# A minibinder for a Sorangium type VI lipoprotein

Target, the type VI lipoprotein IgE-like C-terminal domain-containing protein from Sorangium (possibly one domain of it): MKRPALRAVLGVSLGVAVVGCGSAQRQIQLTIRPSTDMNESRSCYVLARAIDDKAFATESYDDVAAKAMAPDESVLSSIAVLPGVEQKVTLPVPEKGRIAVYALYRQPADDSWRLLLLATPPEKMELRLMRARMCWASEDRSRGAAGACGTGGEGRR

Starting minibinder, 84 residues: NQQQQQQQQDLEFLIEIITIITLIIILLETGGDEAAILALIALLIAKIREHRRDRRRNRLLLRLQPIYLQEFKREHQQRHGRRR

In silico complex, binder last:
């Protein structure tokens, strides 16, 4: 008889729903998809910070690298990313400031090693780490989903 | 923080599995297409295998993080004139 299995499934579904009680802080999920030649085929340290526009604009690579080596309260997450190995990171959306993401390349090609997200960032976002640059990708269309990676992610140009 | 991220991934996986199992049971209760049921079972197995692989990978990456941080520190010092 198939009806006892239906009751068991409903019971399990209800238990899961109760566990999912609402959270007080908004979070986003970053999917990091590095290429196989990322950072000269070496690990790349990725840092996520809660900072304001002024700090983002004025801090140098060395300033940010120091935060990766000795994290302060602004650091939301720090991980080493391996070439070709996808990782997912959940970040809290800060109450003040914005999320900045940094890929600390050995030889960054341009200013695309860092990205300042919007104050209200999307709940899910994909970052692609290329050989020496980082971009964010759109997955909304089959014929041109990587448009943001073509524009540099920071709204450059 | 990383333990919280793994717990969140496990929750998402559990929700997906429950959803697939619910669909299989509904098809069985309504006399649904046998091929559709078998496809959902194959999907269920594939999801479980994928999750186990992802979990092993995440655990290895977590254990290796201190090693990669030390590599970053060493390389940063070399690039920015530690030898001077």
């Amino acid at each position: 008889m198939k009806r006892p299995a239906l009751r068991a499934v409903l019971g399990v579904s209800l238990g899961v729903a109760v566990v999912g009680c609402g959270s007080a802080q908004r979070q986003i999920q970053l999917t990091i998809r590095p290429s196989t030649d990322m950072n000269e085929s070496r690990s790349c340290y990725v840092l996520a910070r809660a900072i304001d526009d002024k700090a983002f604009a004025t801090e140098s690579y060395d300033d940010v690298a120091a935060k990766a080596m000795a994290p302060d309260e602004s650091v939301l997450s720090s991980i080493a990313v391996l070439p070709g190995v996808e990782q997912k990171v959940t970040l809290p959306v800060p109450e003040k400031g914005r999320i900045a993401v940094y890929a600390l390349y050995r030889q960054p090609a341009d200013d695309s090693w860092r990205l300042l997200l919007l104050a209200t960032p999307p709940e899910k976002m994909e970052l692609r780490l290329m050989r020496a640059r980082m971009c964010w990708a759109s997955e909304d269309r089959s014929r041109g989903a990587a448009g943001a990676c073509g524009t540099g992610g920071e709204g450059r140009r | 923080n990383q333990q919280q991220q793994q717990q969140q991934q496990d929750l998402e996986f559990l929700i997906e599995i429950i959803t697939i199992i619910t669909l299989i049971i509904i098809l069985l209760e309504t006399g649904g297409d046998e091929a559709a049921i078998l496809a959902l079972i194959a999907l269920l197995i594939a999801k479980i295998r994928e999750h186990r692989r992802d979990r092993r990978r995440n655990r290895l990456l977590l254990r290796l993080q201190p090693i990669y941080l030390q590599e970053f520190k060493r390389e940063h010092q070399q690039r920015h004139g530690r030898r001077r």

The site combined nonpolar strand residues (Y45, I79, A80, L82), a helical patch (Y61, D62, A65, A68, M69) and loops bearing R42, S43, P83, V85, L104 and R106. The starting binder laid helix 3 across this surface, while helix 1 touched target residues outside it, including V9, V16 and T90. All structures and binding changes came from computational prediction, not measurement. Each candidate was made from, and compared with, the best design so far, called the reference.

## 1. Y68L

On this prediction, Y68L in helix 3 would make binding stronger. Binder Y68 had rested against target S43, A80 and L82, and leucine kept the same partners. Nearby, binder F72 traded target A65 for A68.

The tyrosine hydroxyl had shown no hydrogen bond to the target, so a smaller aliphatic side chain may have fitted this mostly nonpolar patch better at little cost. The candidate became the reference.

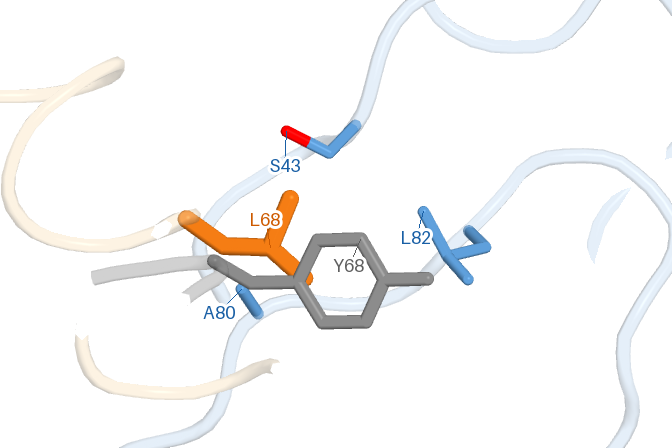
Y68L beside target S43, A80 and L82, with the old side chain in gray, the new one in orange and target residues in blue. Dashes in these pictures mark polar contacts in a single prediction; the text goes by what most predictions agree on, which may be fewer bonds.

## 2. T22L and R79Y

The predicted effect of T22L and R79Y on binding was about neutral. In helix 1, binder T22 had touched target V12, and leucine reached V9 as well. In helix 3, binder R79 had hydrogen-bonded to the backbone of target R106, whereas tyrosine found no lasting partner. Binder F72 also lost target A68.

A gain in packing may have offset a lost hydrogen bond, or neither change may have mattered much. Neither was kept.

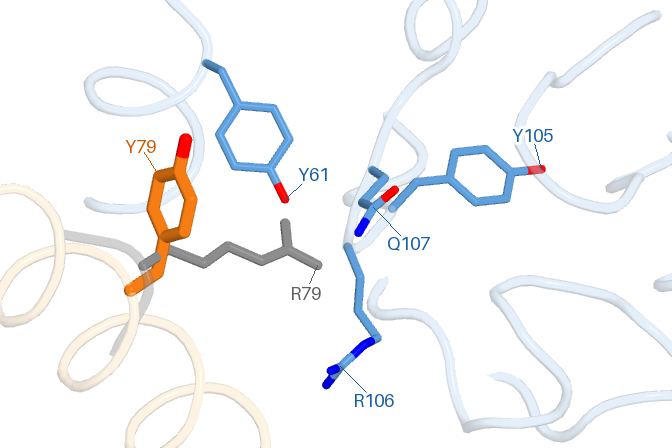
R79Y with target Y61, Y105, R106 and Q107.

## 3. L68E

When L68E was applied to the binder, predicted binding went down. Binder L68 had sat against target S43, A80 and L82, but the glutamate variant could not be placed reliably, leaving its contacts unknown.

Burying a carboxylate means stripping away its water, and these target residues offered no positive charge in return. That was a plausible cause of the loss, and L68 stayed.

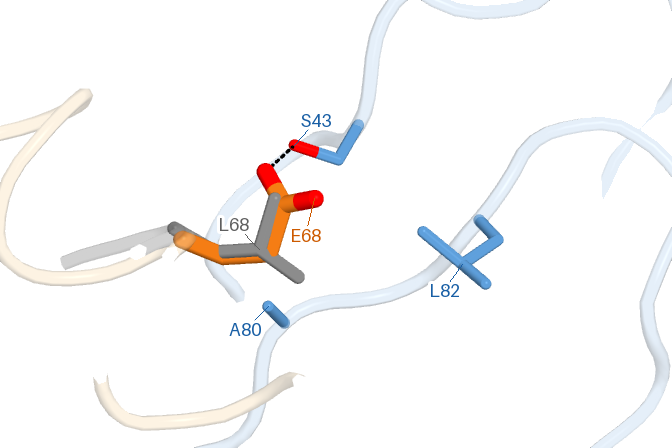
L68E with target S43, A80 and L82.

## 4. L38Q and H51I

Owing to L38Q in helix 2 and H51I in the following loop, the modelled complex strengthened. Neither original residue had a consistent target contact. Binder Q38 now leaned on target R42, while I51 remained without a partner.

The binder shifted, bringing its I45 against target L82 and P83 and its R49 against target V85. Binder Q5 let go of target T90, and binder F72 of target A68. Recruiting helix 2 probably outweighed those losses, though neither change could be credited alone. Both were carried forward.

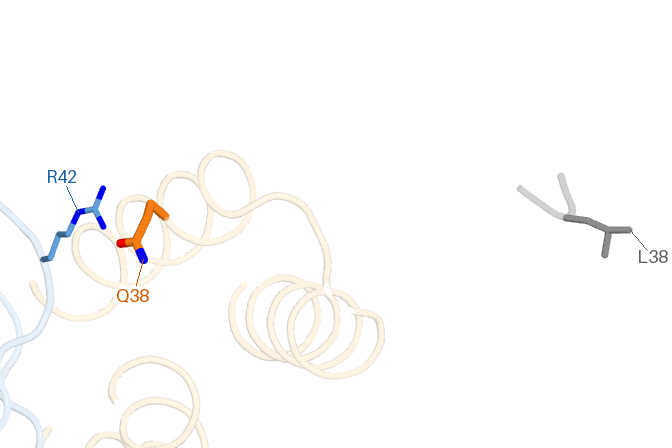
L38Q beside target R42, with the old binder laid onto the new pose.

## 5. E34R, R49K and F72M

On this prediction, E34R, R49K and F72M together would make binding far weaker. In the reference, helix 2 had paired E34 with target R42 in a salt bridge and set R49 against target V85. On helix 3, F72 had nestled among target Y45, M69 and L104. No dependable arrangement emerged for the candidate.

Arginine at binder position 34 would face a like charge, and methionine at 72 would replace a broad, rigid ring with a flexible chain. Either could have hurt, and the milder R49K could not be cleared. All were discarded.

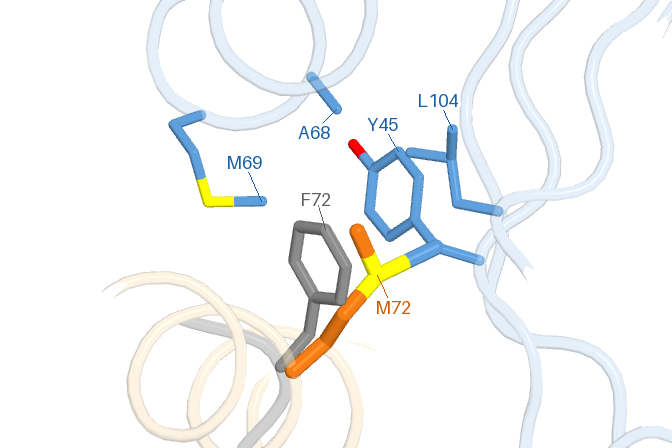
F72M with target Y45, A68, M69 and L104.

## 6. R49Q, L69Y and H76Y

The computed effect of R49Q, L69Y and H76Y on binding was favorable. In helix 2, Q49 only grazed target P83, G84 and V85, where arginine had pressed on V85. In helix 3, Y69 kept leucine's contact with target Y45 and added hydrogen bonds to the backbone of target A68 and M69. Binder H76 had touched target M69, while Y76 met A65 and hydrogen-bonded to D62.

Elsewhere, binder F72, Q77 and R79 gained target A68, M69 and Y61, respectively. Binder L61 lost target L82, and binder E75 lost its salt bridge to target R42. Tyrosine, a ring with a polar tip, plausibly suited a helical patch offering both nonpolar surface and hydrogen-bond partners. The changes were not tested separately, and all entered the reference.

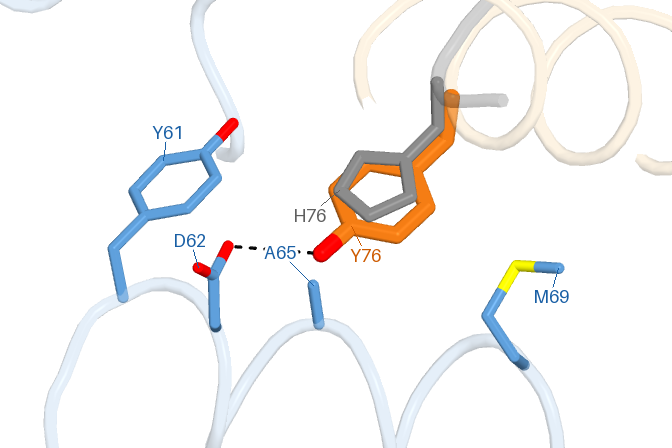
H76Y with target Y61, D62, A65 and M69.

## 7. E34W

With E34W applied to helix 2, predicted binding fell sharply. Binder E34 had made only glancing contact with target R42 in this reference, and tryptophan held no steady contact at all. The binder moved, separating its Q38 from target R42 and its I45 from target L82 and P83.

So light a contact did not readily explain so large a loss. The glutamate's attraction to target R42 may have helped position helix 2, or the bulky indole may have favored another placement. E34 was retained.

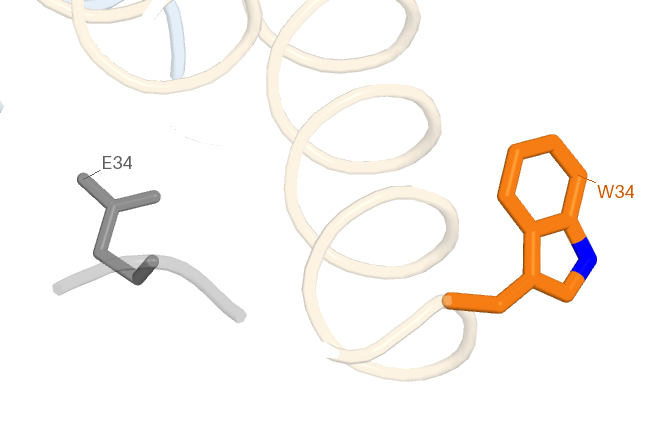
E34W with the old binder laid onto the new pose and no target residue near enough to draw.

## 8. Q65H

Owing to Q65H in helix 3, the modelled complex weakened greatly. Binder Q65 had lain against target I79 and A80 and hydrogen-bonded to the A80 backbone. With histidine, the binder's position became uncertain.

A bond to a strand backbone demands the right reach and angle. Histidine can form hydrogen bonds too, but its rigid ring probably could not reproduce the geometry of glutamine's amide. The change was dropped.

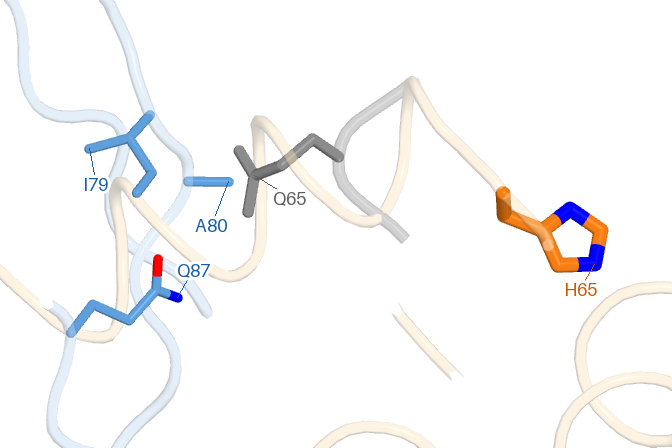
Q65H with target I79, A80 and Q87, the variant laid onto the earlier design's pose.

## 9. T22E

On this prediction, T22E in helix 1 would make binding stronger. Binder T22 no longer had a stable target contact by this stage, and glutamate made none either.

The differences appeared on helix 2. Binder I37 and I41 settled against target R42, and binder Q38 exchanged that residue for a hydrogen bond to the backbone of target E40. Binder I45 lost target L82, and binder I48 lost target V85. The benefit seemed indirect, and the contacts did not show how it arose. T22E was carried forward.

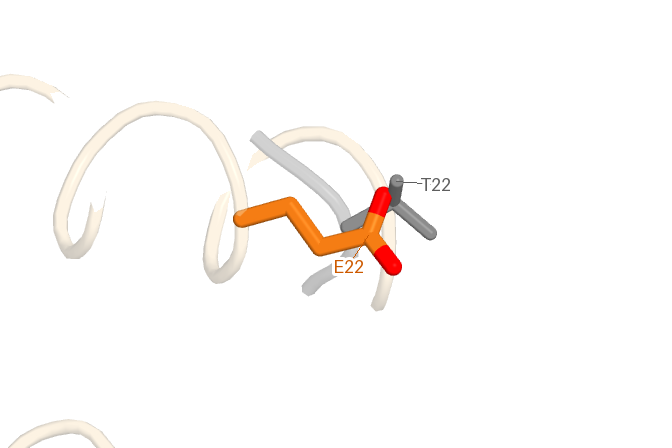
T22E with the old binder laid onto the new pose and no target residue within drawing range.

## 10. L68Q

The predicted effect of L68Q on binding was detrimental. Binder L68 had touched target A80. Glutamine lay against both A80 and L82 and hydrogen-bonded to target S43 and the A80 backbone.

Binder I21, L28 and I41 also gained target L82, R42 and S41, respectively. However, binder E34 and I37 lost target R42, and binder Q38 lost its bond to target E40. The new hydrogen bonds may not have repaid the cost of burying an amide and disturbing helix 2. Leucine was kept.

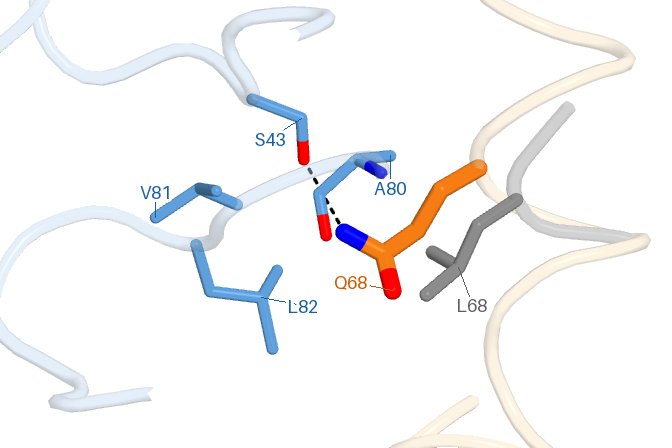
L68Q with target S43, A80, V81 and L82.

## 11. Q77R

When Q77R was applied to helix 3, predicted binding stayed roughly flat. Glutamine and arginine both rested on target M69. Their methylene groups could presumably serve equally well there, and the added charge found no partner. The reference was unchanged.

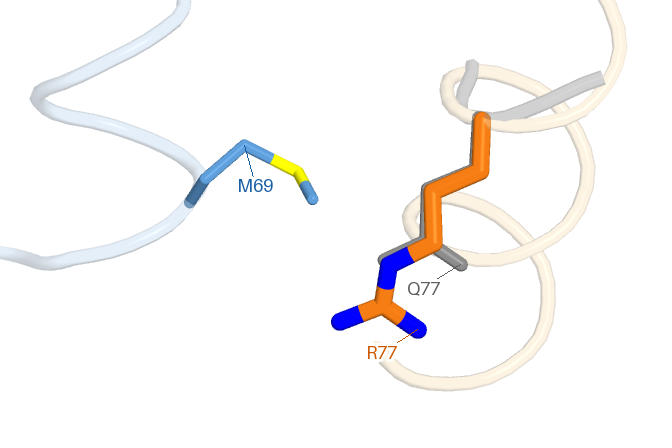
Q77R beside target M69.

## 12. K73I

With K73I in helix 3, the modelled complex held about as well as before. Isoleucine touched target M69 as lysine had, while binder Q77 lost its contact with that methionine. Lysine's hydrocarbon stem may already have supplied what the position needed. The change was not kept.

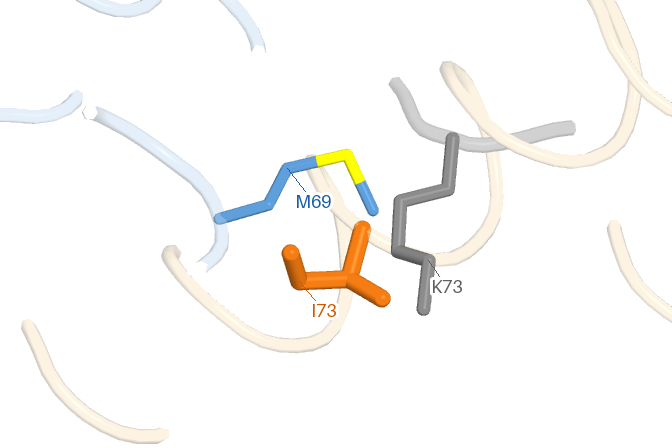
K73I beside target M69.

## 13. L61S

On this prediction, L61S in helix 3 would make binding much weaker. Binder L61 had lain against target Q87, and the serine variant had no trustworthy placement on the target.

Serine is much smaller than leucine and less inclined to form a helix. It may have removed packing against the target strand, loosened helix 3, or both. L61 stayed.

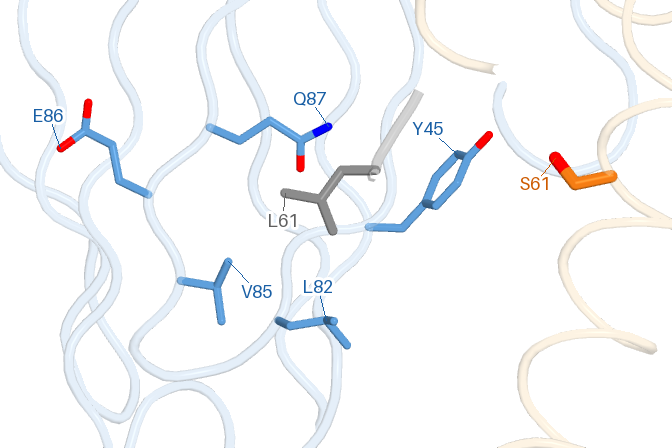
L61S with target Y45, L82, V85, E86 and Q87, the variant laid onto the earlier design's pose.

## 14. E29D and I67V

The computed effect of E29D in helix 1 and I67V in helix 3 on binding was essentially neutral. Neither position engaged the target consistently before or after, which probably explained why shorter side chains of similar chemistry were tolerated. Binder R79 lost its hydrogen bond to target Y61 without evident cost. Neither change was adopted.

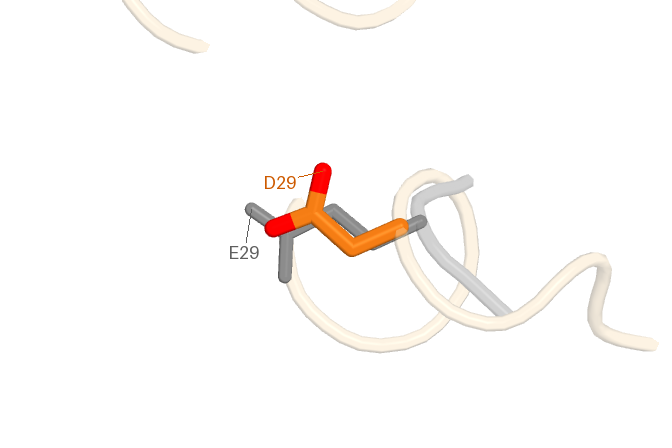
E29D, with no target residue close enough to be shown.

## 15. E29D, I67V and L68F

When E29D, I67V and L68F were applied together, predicted binding went down. Binder positions 29 and 67 again lacked steady partners, while F68 kept leucine's contact with target A80 and added L82.

Because E29D and I67V had been about neutral as a pair, the loss pointed to L68F. As with the original tyrosine, an aromatic ring may have been too bulky or the wrong shape here, despite its reach. The reference stood.

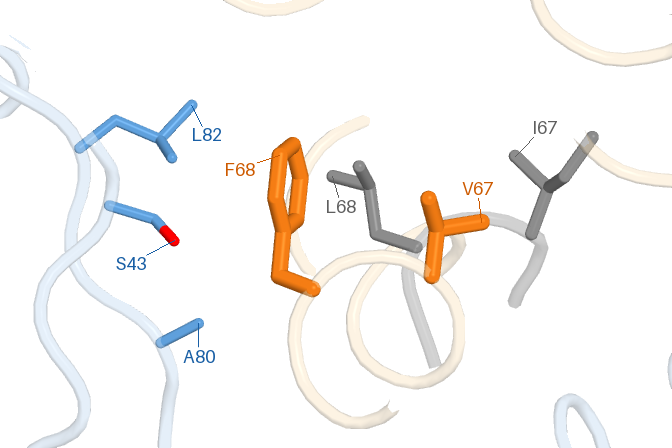
L68F and I67V with target S43, A80 and L82, the old binder laid onto the new pose.

## The resulting design

The best design was candidate 9, carrying T22E, L38Q, R49Q, H51I, L69Y and H76Y along with the earlier Y68L. Its predicted binding was far better than that of the start, and its interface was modelled with confidence.

Final sequence: NQQQQQQQQDLEFLIEIITIIELIIILLETGGDEAAIQALIALLIAKIQEIRRDRRRNRLLLRLQPILYQEFKREYQQRHGRRR

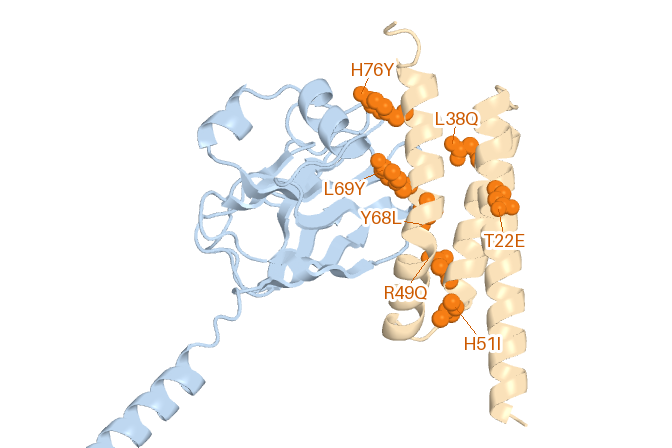
The whole final complex, with the target in pale blue, the binder in pale orange and side chains that differ from the start as orange spheres.

## What this target wants from a binder

The predictions favored helix 3 lying across the target strands, with a substantial nonpolar side chain at binder position 61 against target Q87 and glutamine at 65 bonding to the backbone of target A80. Binder position 68 did best with a medium-sized aliphatic residue: leucine outperformed tyrosine, phenylalanine, glutamine and glutamate.

Farther along, the favored design set aromatic Y69, F72 and Y76 against the surface formed by target Y45, A65, A68, M69 and L104, with Y69 also bonding to backbone. The evidence for these rings came only from grouped changes. Binder E75 and R83 added salt bridges to target R106 and D62, while binder positions 73 and 77 tolerated the alternatives tried.

Helix 2 supplied a second contact surface. Binder E34 paired with target R42, and binder I37 and I41 lay against that arginine. Binder Q38 and Q49 bonded to the backbone of target E40 and G84, and binder L44 and I45 covered target L82 and P83. Glutamate at binder position 22 was also favored, apparently indirectly.

The predictions argued against serine at binder position 61, histidine at 65, tryptophan at 34, and polar or aromatic residues at 68. Less certainly, they disfavored reversing the charge at 34 or removing the ring at 72. Extra local contacts did not by themselves improve predicted binding, which seemed to depend on keeping both helices seated.